# A nanobody against a HicB family antitoxin

The surface this nanobody covers has two parts. One is a helix that displays both hydrophobic and charged side chains, and the other is a neighbouring strand with the loop that leads into it. They belong to the antitoxin component of a HicB family toxin-antitoxin system from Pseudomonadota.

The target sequence, which may be a single domain of the protein, is: MLSYPAKILKDGDFFLVSFRDFYHEEPVTQGGTYEEALAMAADWLLSVATIAKEKQEELPQPSQAKN

The starting nanobody (VHH) is: QVQLVESGGGLVQAGGSLRLSCAASGLISIIRRMAWFRRAPGKEREFVAAILLLGDSTYYADSVKGRFTISRDHAKNTVSLQMNSLRPEDTAVYYCAAGIANIVRYIGRPDRYAYWGQGTRVTVSA

Predicted structure:
């Protein structure tokens, strides 16, 4: 079981979620509050893992969470 | 697996209307946004409209604003595109697409959608 560090940054009306391990750290999900963005980060990772399992593909190795 | 099936395409005269539907089935609980793209003969896929499923926010290409309306039926897991005031340049194969990202950024990029229907043809005659 792997966990990935997330970055959450406020941008206008949204908190944008990115992961350095995916899509060159481009934002992949969002929330209207910081707490919602955390939930959306988990939601996005679960969806990615579900898809990878269905396709029998490996996920990238997680980076260390230092920030 | 997620499957998307479009319906509602056809032949219509300029100024007319059509309503496209996209039914999603399979592992639909992971879908967070749905969009319509279109491909005219000899051209690349073009963004038409999208909806974020967690909030029902909608977005449109400039070329269709005011004429097309995207909506969804929460109970049936379907998304519809009401197309009014159709023009010959709207002639294309229309594709339904779905993605797992609940985010507005890059909403018009085809590479950000993992699931695609086979398309439904719309022909608008002069």

All structures and outcomes here are computed predictions, and none has been measured. Numbering is sequential along each chain and follows no antibody scheme. Each candidate is built on the running best and compared with it, and substitutions are always in the binder, whose three variable loops are CDR1, CDR2 and CDR3.

Candidate 1. G99A, R109N and D111E change CDR3 residues that make no consistent contact with the target. By the score, the candidate is about level with the start, which remains the running best. The new side chains find no steady partners either, which may explain the indifference. Elsewhere, binder I30 now reaches target T50 and binder Y106 hydrogen-bonds to target E26, without evident benefit.

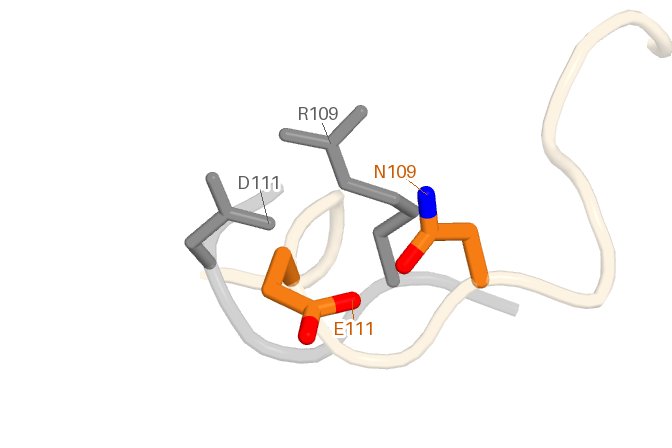
R109N and D111E, with old side chains in gray and new ones in orange; target residues, blue in the close-ups, are too distant to appear here. Each close-up shows one of several predicted models, with close polar atoms joined by dashes; the text goes by what most predictions agree on, which may be fewer bonds.

Candidate 2. I100G and Y106R both fall in CDR3, where I100 lies against W44, S47, V48 and I51 of the target helix and Y106 rests on target E26. The result is inferior by the score, and the binder cannot be placed reliably. Glycine has no side chain to cover the hydrophobic helix patch, a plausible cost, although its effect cannot be separated from that of Y106R.

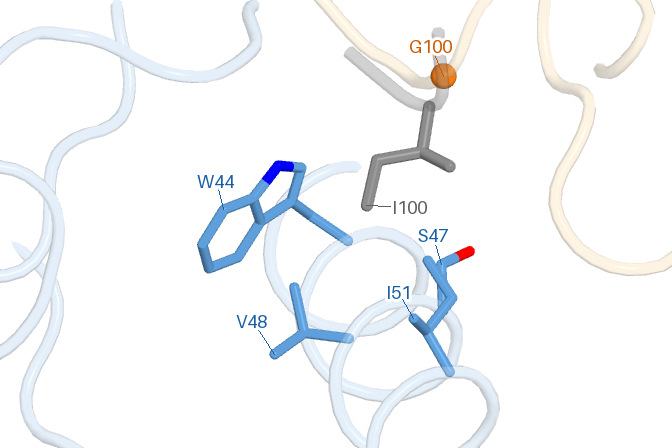
I100G beside target W44, S47, V48 and I51.

Candidate 3. I30Y enlarges a CDR1 residue that touches target S47 and I51, and A101V enlarges a CDR3 residue that grazes target V28 and W44. By the score, the pair is inferior. No dependable complex emerges, so crowding at either site is only a possible explanation.

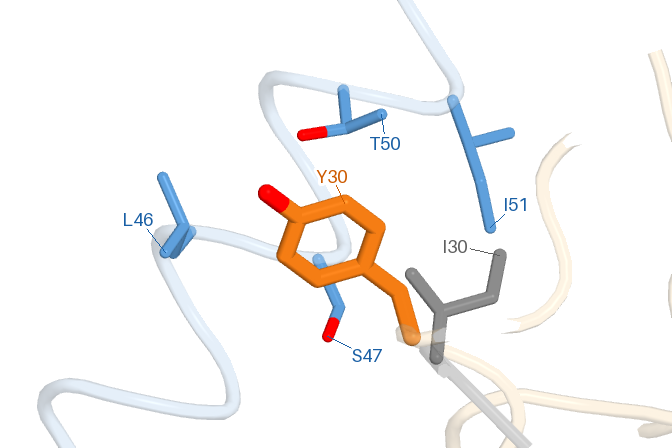
I30Y with target L46, S47, T50 and I51.

Candidate 4. This candidate combines L27H, I100L and R105M. L27 in CDR1 brushes target T50 and E54, I100 covers the helix patch, and R105 in CDR3 touches target P27 and forms a salt bridge with target D11. The combination is inferior by the score, and its placement is uncertain. Leucine is as hydrophobic as isoleucine but branches at a different carbon, so shape may matter at position 100, though either companion could be responsible.

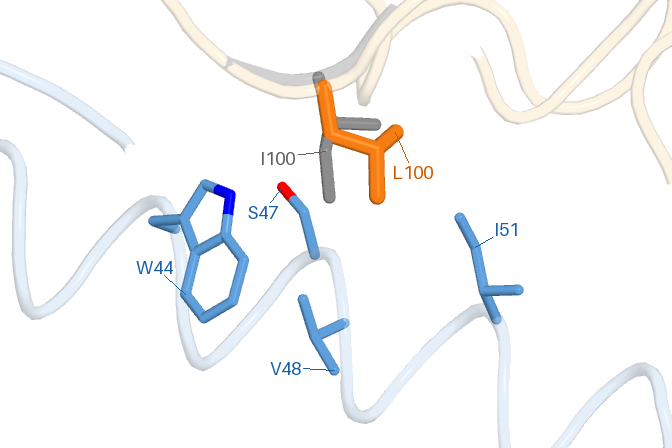
I100L facing target W44, S47, V48 and I51.

Candidate 5. L52G removes a CDR2 side chain in slight contact with target Q30. R112E reverses the charge of a CDR3 residue that lies on target Y23 and pairs with target E26. This candidate is inferior by the score. Its contacts cannot be read with confidence, but a glutamate near E26 would be expected to replace attraction with repulsion.

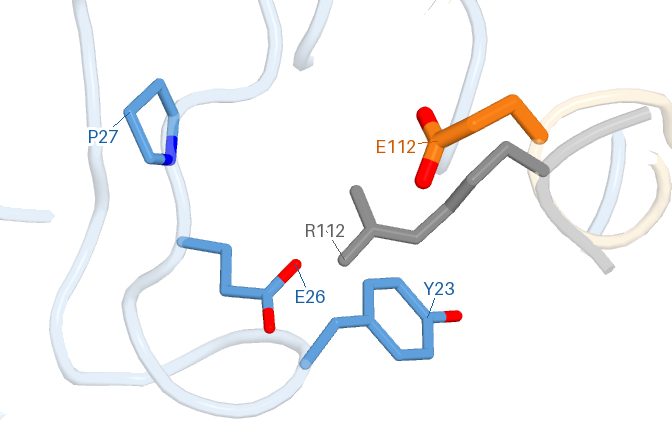
R112E near target Y23, E26 and P27.

Candidate 6. I100L and R112H alter both the contact with the target helix around W44 and the contact with target loop residues Y23 and E26. The design is inferior by the score and has no trustworthy bound arrangement. Histidine is shorter than arginine and mostly uncharged, so it probably cannot sustain the salt bridge, and the leucine may add a cost of its own.

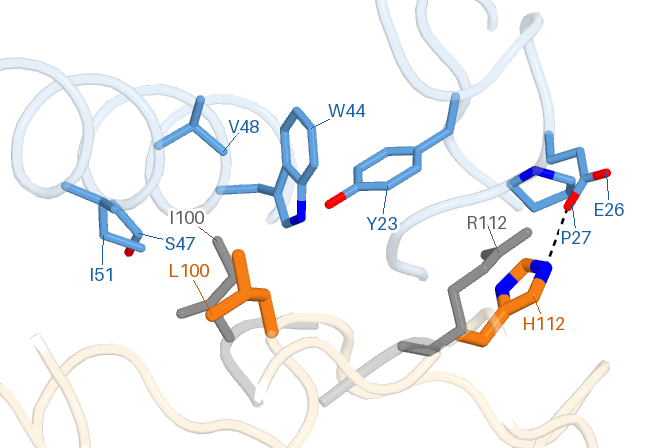
I100L and R112H with target Y23, E26, W44 and I51 among the surrounding residues.

Candidate 7. L27H, R32H and I100L all face the target helix. L27 skims T50 and E54, R32 in CDR1 forms a salt bridge with D43, and I100 sits on the patch around W44. By the score the candidate is inferior, with its position on the target unresolved. Losing the charge opposite D43 may contribute, as may the recurring I100L.

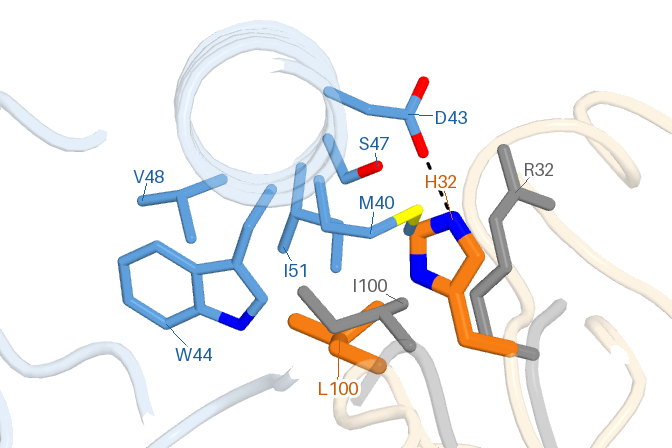
I100L and R32H along the target helix, including M40, D43, W44 and I51.

Candidate 8. R33G in CDR1 accompanies Y106G and D111E in CDR3. Of the original residues, only Y106 has a steady partner, target E26. The outcome is essentially unchanged by the score, so the start is retained. None of the new residues holds a contact, and binder R112 trades its salt bridge with E26 for a hydrogen bond to the backbone of target P27. The large side chains at 33 and 106 appear dispensable in this setting.

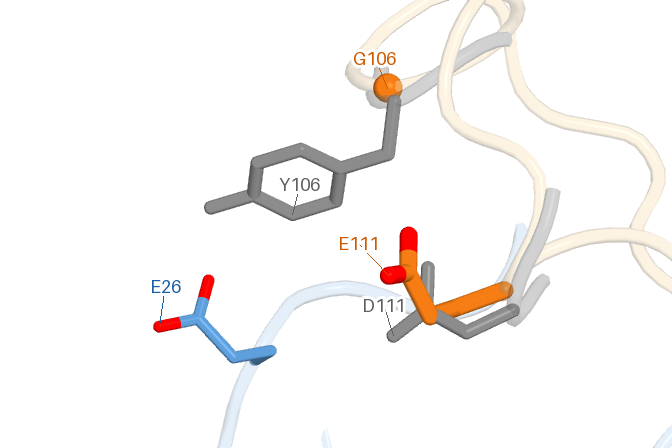
Y106G and D111E with target E26.

Candidate 9. N102T changes a CDR3 residue lightly touching the target strand at V28, T29 and Q30, while R112W replaces the arginine that meets target Y23 and E26. Together they are inferior by the score. The prediction offers no firm geometry, but tryptophan is bulky and neutral and presumably a poor replacement for a flexible, positive side chain beside a glutamate.

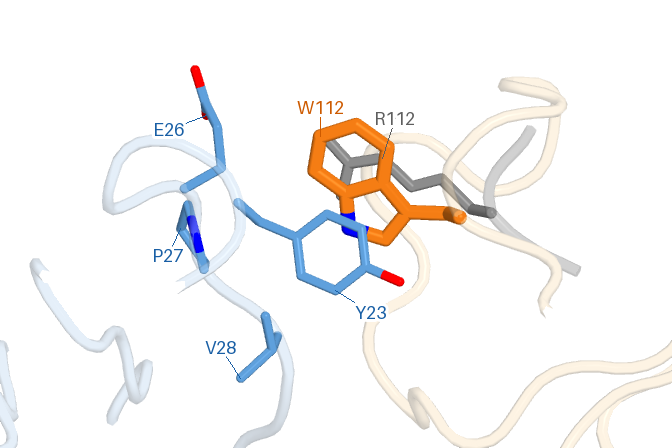
R112W beside target Y23, E26, P27 and V28.

Candidate 10. I30Y, I100L and I103Q each replace an isoleucine. I30 and I100 share target S47 and I51, while I103 in CDR3 lies across target L16 and the stretch from P27 to Q30. The candidate is inferior by the score and cannot be positioned with confidence. Altered packing on the helix or a long polar side chain on the strand could account for this.

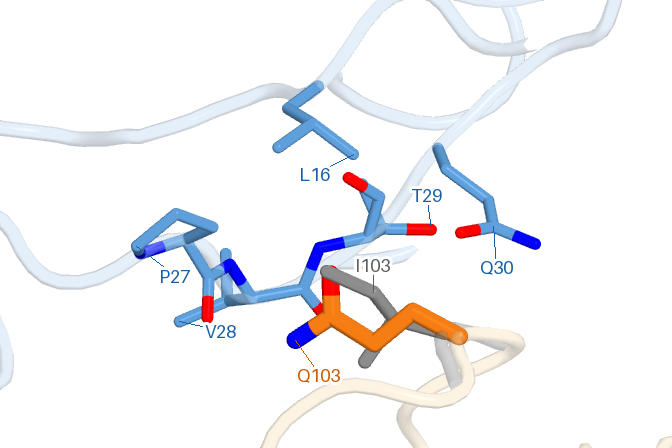
I103Q, laid onto the earlier design's pose, with target L16 and P27 through Q30.

Candidate 11. L52F puts an aromatic ring where leucine just reaches target Q30, and I103T shortens the residue spanning target L16 and P27 through Q30. This pair is superior by the score and becomes the running best. T103 keeps the packing on V28, T29 and Q30 and adds a hydrogen bond to Q30, while F52 has no steady contact. Binder Q1 and Y115 settle against target E54 and I51 respectively, and binder R112 hydrogen-bonds to the P27 backbone. Threonine, like isoleucine, branches at its beta carbon, next to the backbone, and that shape may suit the strand. An indirect contribution from F52 is also possible.

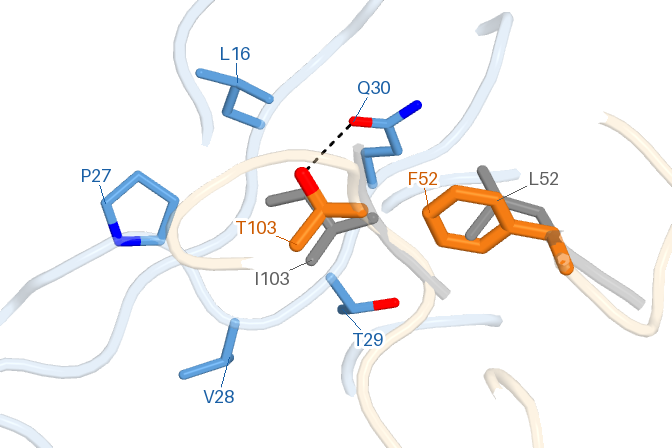
I103T and L52F with target L16 and P27 through Q30.

Candidate 12. T103V, R105F and A114D all lie in CDR3. T103 hydrogen-bonds to target Q30, R105 pairs with target D11 while lying over L16 and P27, and A114 is at the margin of target I51 and K55. By the score the candidate is superior, and all three substitutions are carried forward. V103 keeps the strand packing without the hydrogen bond, F105 covers L16 and P27 without the salt bridge, and D114 rests on I51. Binder N102 now touches target T29, and its backbone-to-backbone hydrogen bond moves from Q30 to V28. Nonpolar coverage seems to serve this region at least as well as the lost polar contacts, although no single substitution can take the credit.

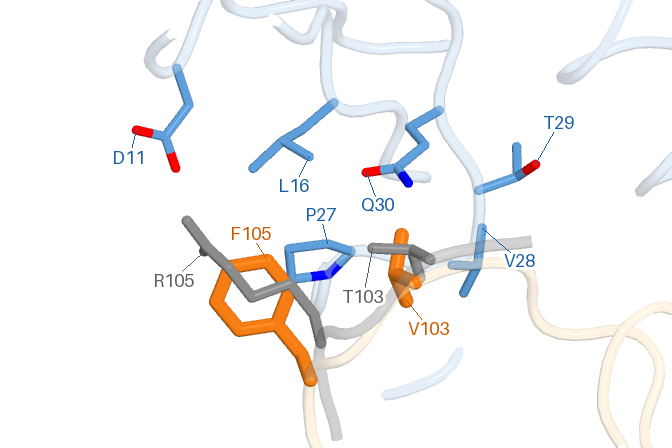
T103V and R105F with target D11, L16 and P27 through Q30.

Candidate 13. F52L restores leucine at a position now lacking steady contact, and A101S adds a hydroxyl to the alanine that grazes target V28 and W44. The result is inferior by the score. S101 hydrogen-bonds to W44 and the V28 backbone, while L52 finds no lasting partner. Binder N102 gives up its V28 backbone bond for side-chain bonds to target T29 and the Q30 backbone, and binder I30 leaves target S47. These contacts do not readily explain the decline; phenylalanine at 52 may help support the binder's own loops.

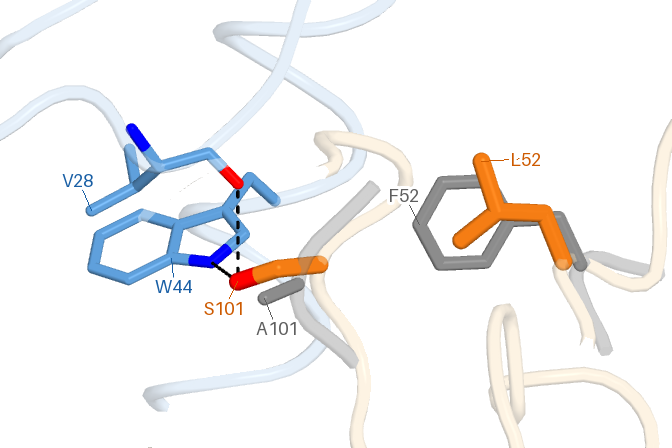
A101S and F52L with target V28 and W44.

Candidate 14. I100N makes the residue on the helix patch polar, and N102A trims one that touches target T29 and hydrogen-bonds through its backbone to V28 and Q30. This candidate is far inferior by the score, with no reliable complex to inspect. An amide against target W44, V48 and I51 would shed water with little compensation, a likely penalty, and shortening N102 may also unsettle the strand contact.

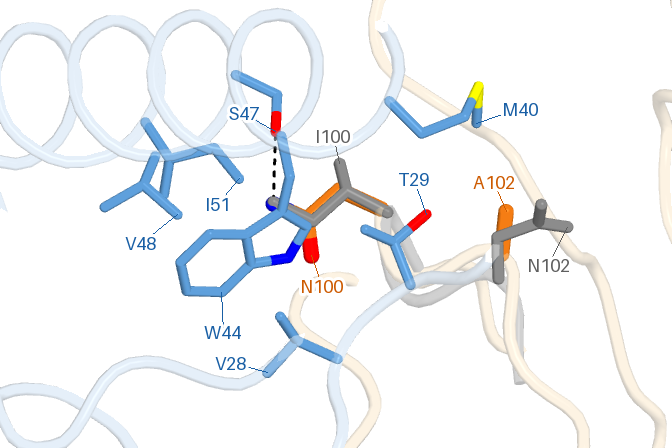
I100N and N102A with target residues including V28, T29, W44, V48 and I51.

Candidate 15. I30V shortens the side chain on target S47 and I51. R109Y replaces an arginine that, in the current running best, forms a salt bridge with target E26. By the score, the pair is far inferior. V30 keeps S47 but loses I51, and Y109 has no steady contact, so either loss could be the cause. Position 109 has no partner when it is changed in candidate 1, which suggests that a position's tolerance can depend on the rest of the design.

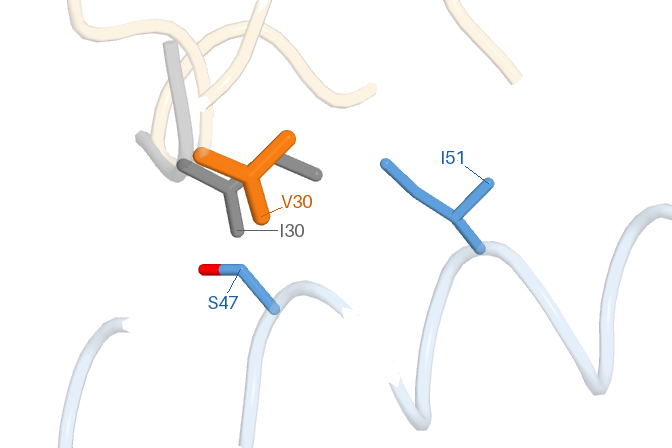
I30V beside target S47 and I51.

Candidate 16. V103L alters the residue on target V28, T29 and Q30, and R112E reverses the charge next to target Y23 and E26. The design is far inferior by the score, and the prediction does not settle on a placement. Repulsion from E26 is again a reasonable suspect. Leucine also lacks the beta branch shared by isoleucine, threonine and valine, as does the glutamine of candidate 10.

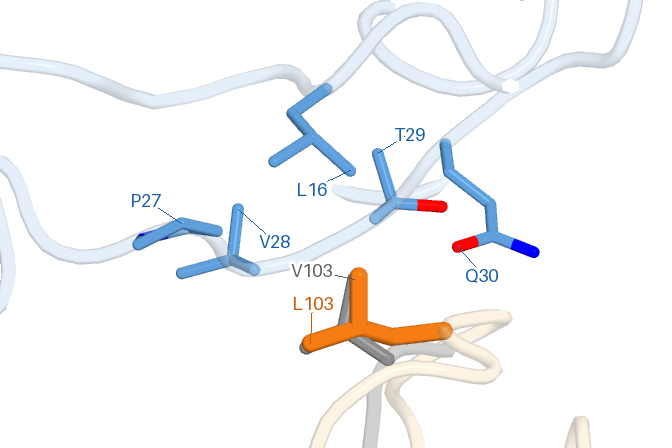
V103L with target L16 and P27 through Q30.

Candidate 17. A101S is paired with Y106G, changing the alanine near target V28 and W44 and the tyrosine resting on target E26. The candidate is superior by the score and takes over as the running best. S101 hydrogen-bonds to the V28 backbone, G106 makes no steady contact, and binder F105 now lies against E26. Binder N102 and I30 shift as they do in candidate 13. That candidate also has serine at 101, so serine alone cannot explain the difference; keeping F52, removing the tyrosine, or both may matter.

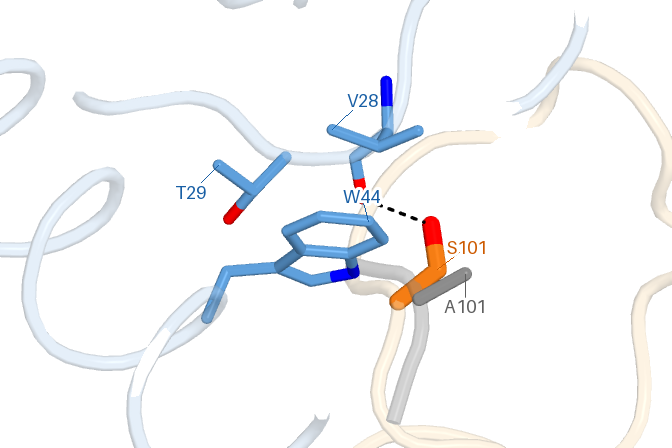
A101S with target V28, T29 and W44.

Candidate 18. N102T and R112M replace two well-connected residues. N102 hydrogen-bonds to target T29 and Q30, while R112 lies on target Y23, pairs with E26 and bonds to the P27 backbone. The outcome is far inferior by the score. T102 bonds to T29 and the V28 backbone but loses Q30, and M112 touches Y23 and E26 without arginine's polar interactions. Among other shifts, the hydrogen bond to Y23 passes from binder D111 to D114. The remaining packing probably cannot make up for the lost charge and hydrogen bonds.

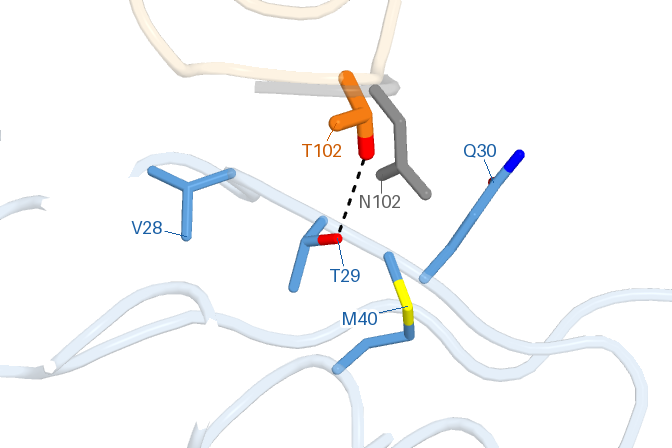
N102T with target V28, T29, Q30 and M40.

Candidate 19. S101V removes the hydroxyl bonded to the target V28 backbone, and R112M replaces the arginine engaging target Y23, E26 and P27. By the score, this candidate is far inferior. V101 lies against Y23 and V28, M112 lies against Y23 and E26, and binder N102 loses its bonds to target Q30. Both substitutions exchange polar interactions for nonpolar contact, which seems unsuitable here, although neither is tested alone.

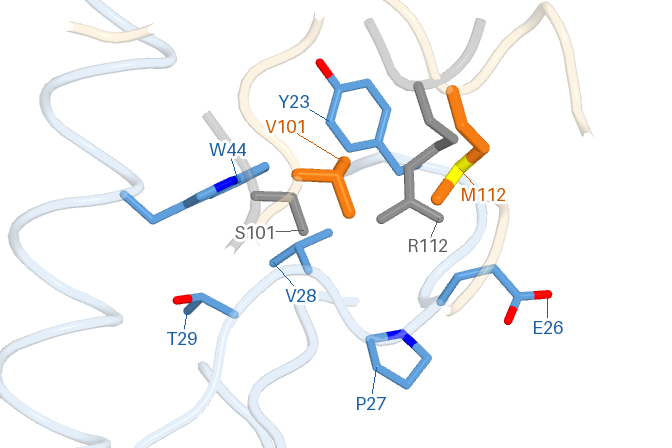
R112M and S101V with target Y23, E26 through T29, and W44.

The overall best is candidate 17, which is far superior to the start by the score and has a confidently predicted interface. It carries L52F, A101S, I103V, R105F, Y106G and A114D.

Its sequence is: QVQLVESGGGLVQAGGSLRLSCAASGLISIIRRMAWFRRAPGKEREFVAAIFLLGDSTYYADSVKGRFTISRDHAKNTVSLQMNSLRPEDTAVYYCAAGISNVVFGIGRPDRYDYWGQGTRVTVSA

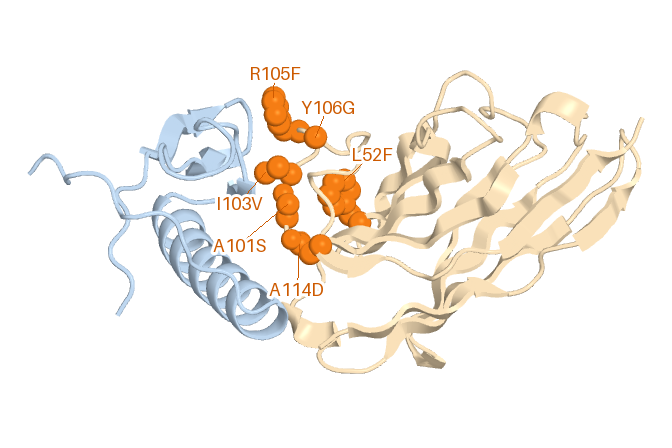
The whole final complex, with the target in pale blue, the binder in pale orange and side chains that differ from the start as orange spheres.

On the target helix, the predictions favor hydrophobic packing bordered by polar contacts. Binder I100 covers target W44, S47, V48 and I51, and binder I30, D114 and Y115 gather around I51. At the edges, binder R32 pairs with target D43, and binder Q1 and Y115 hydrogen-bond to target E54.

Along the target strand, they favor a small hydrogen-bonding serine at binder position 101, asparagine at 102 and a compact beta-branched residue such as valine at 103. The serine is favored in the company of F52 and G106, although neither steadily touches the target. At the target loop, the preferred binder has phenylalanine at 105 over P27 and E26, with arginines at 109 and 112 meeting the negative charge of E26.

Because the substitutions come in groups, the cautions are inferences. The best supported are to keep I100 and R112, since every candidate that replaces either is inferior by the score, even with a change as mild as isoleucine to leucine. The predictions also disfavor combinations that resize I30, replace N102, put valine at 101, put leucine or glutamine at 103, or remove an arginine paired with target D43 or E26.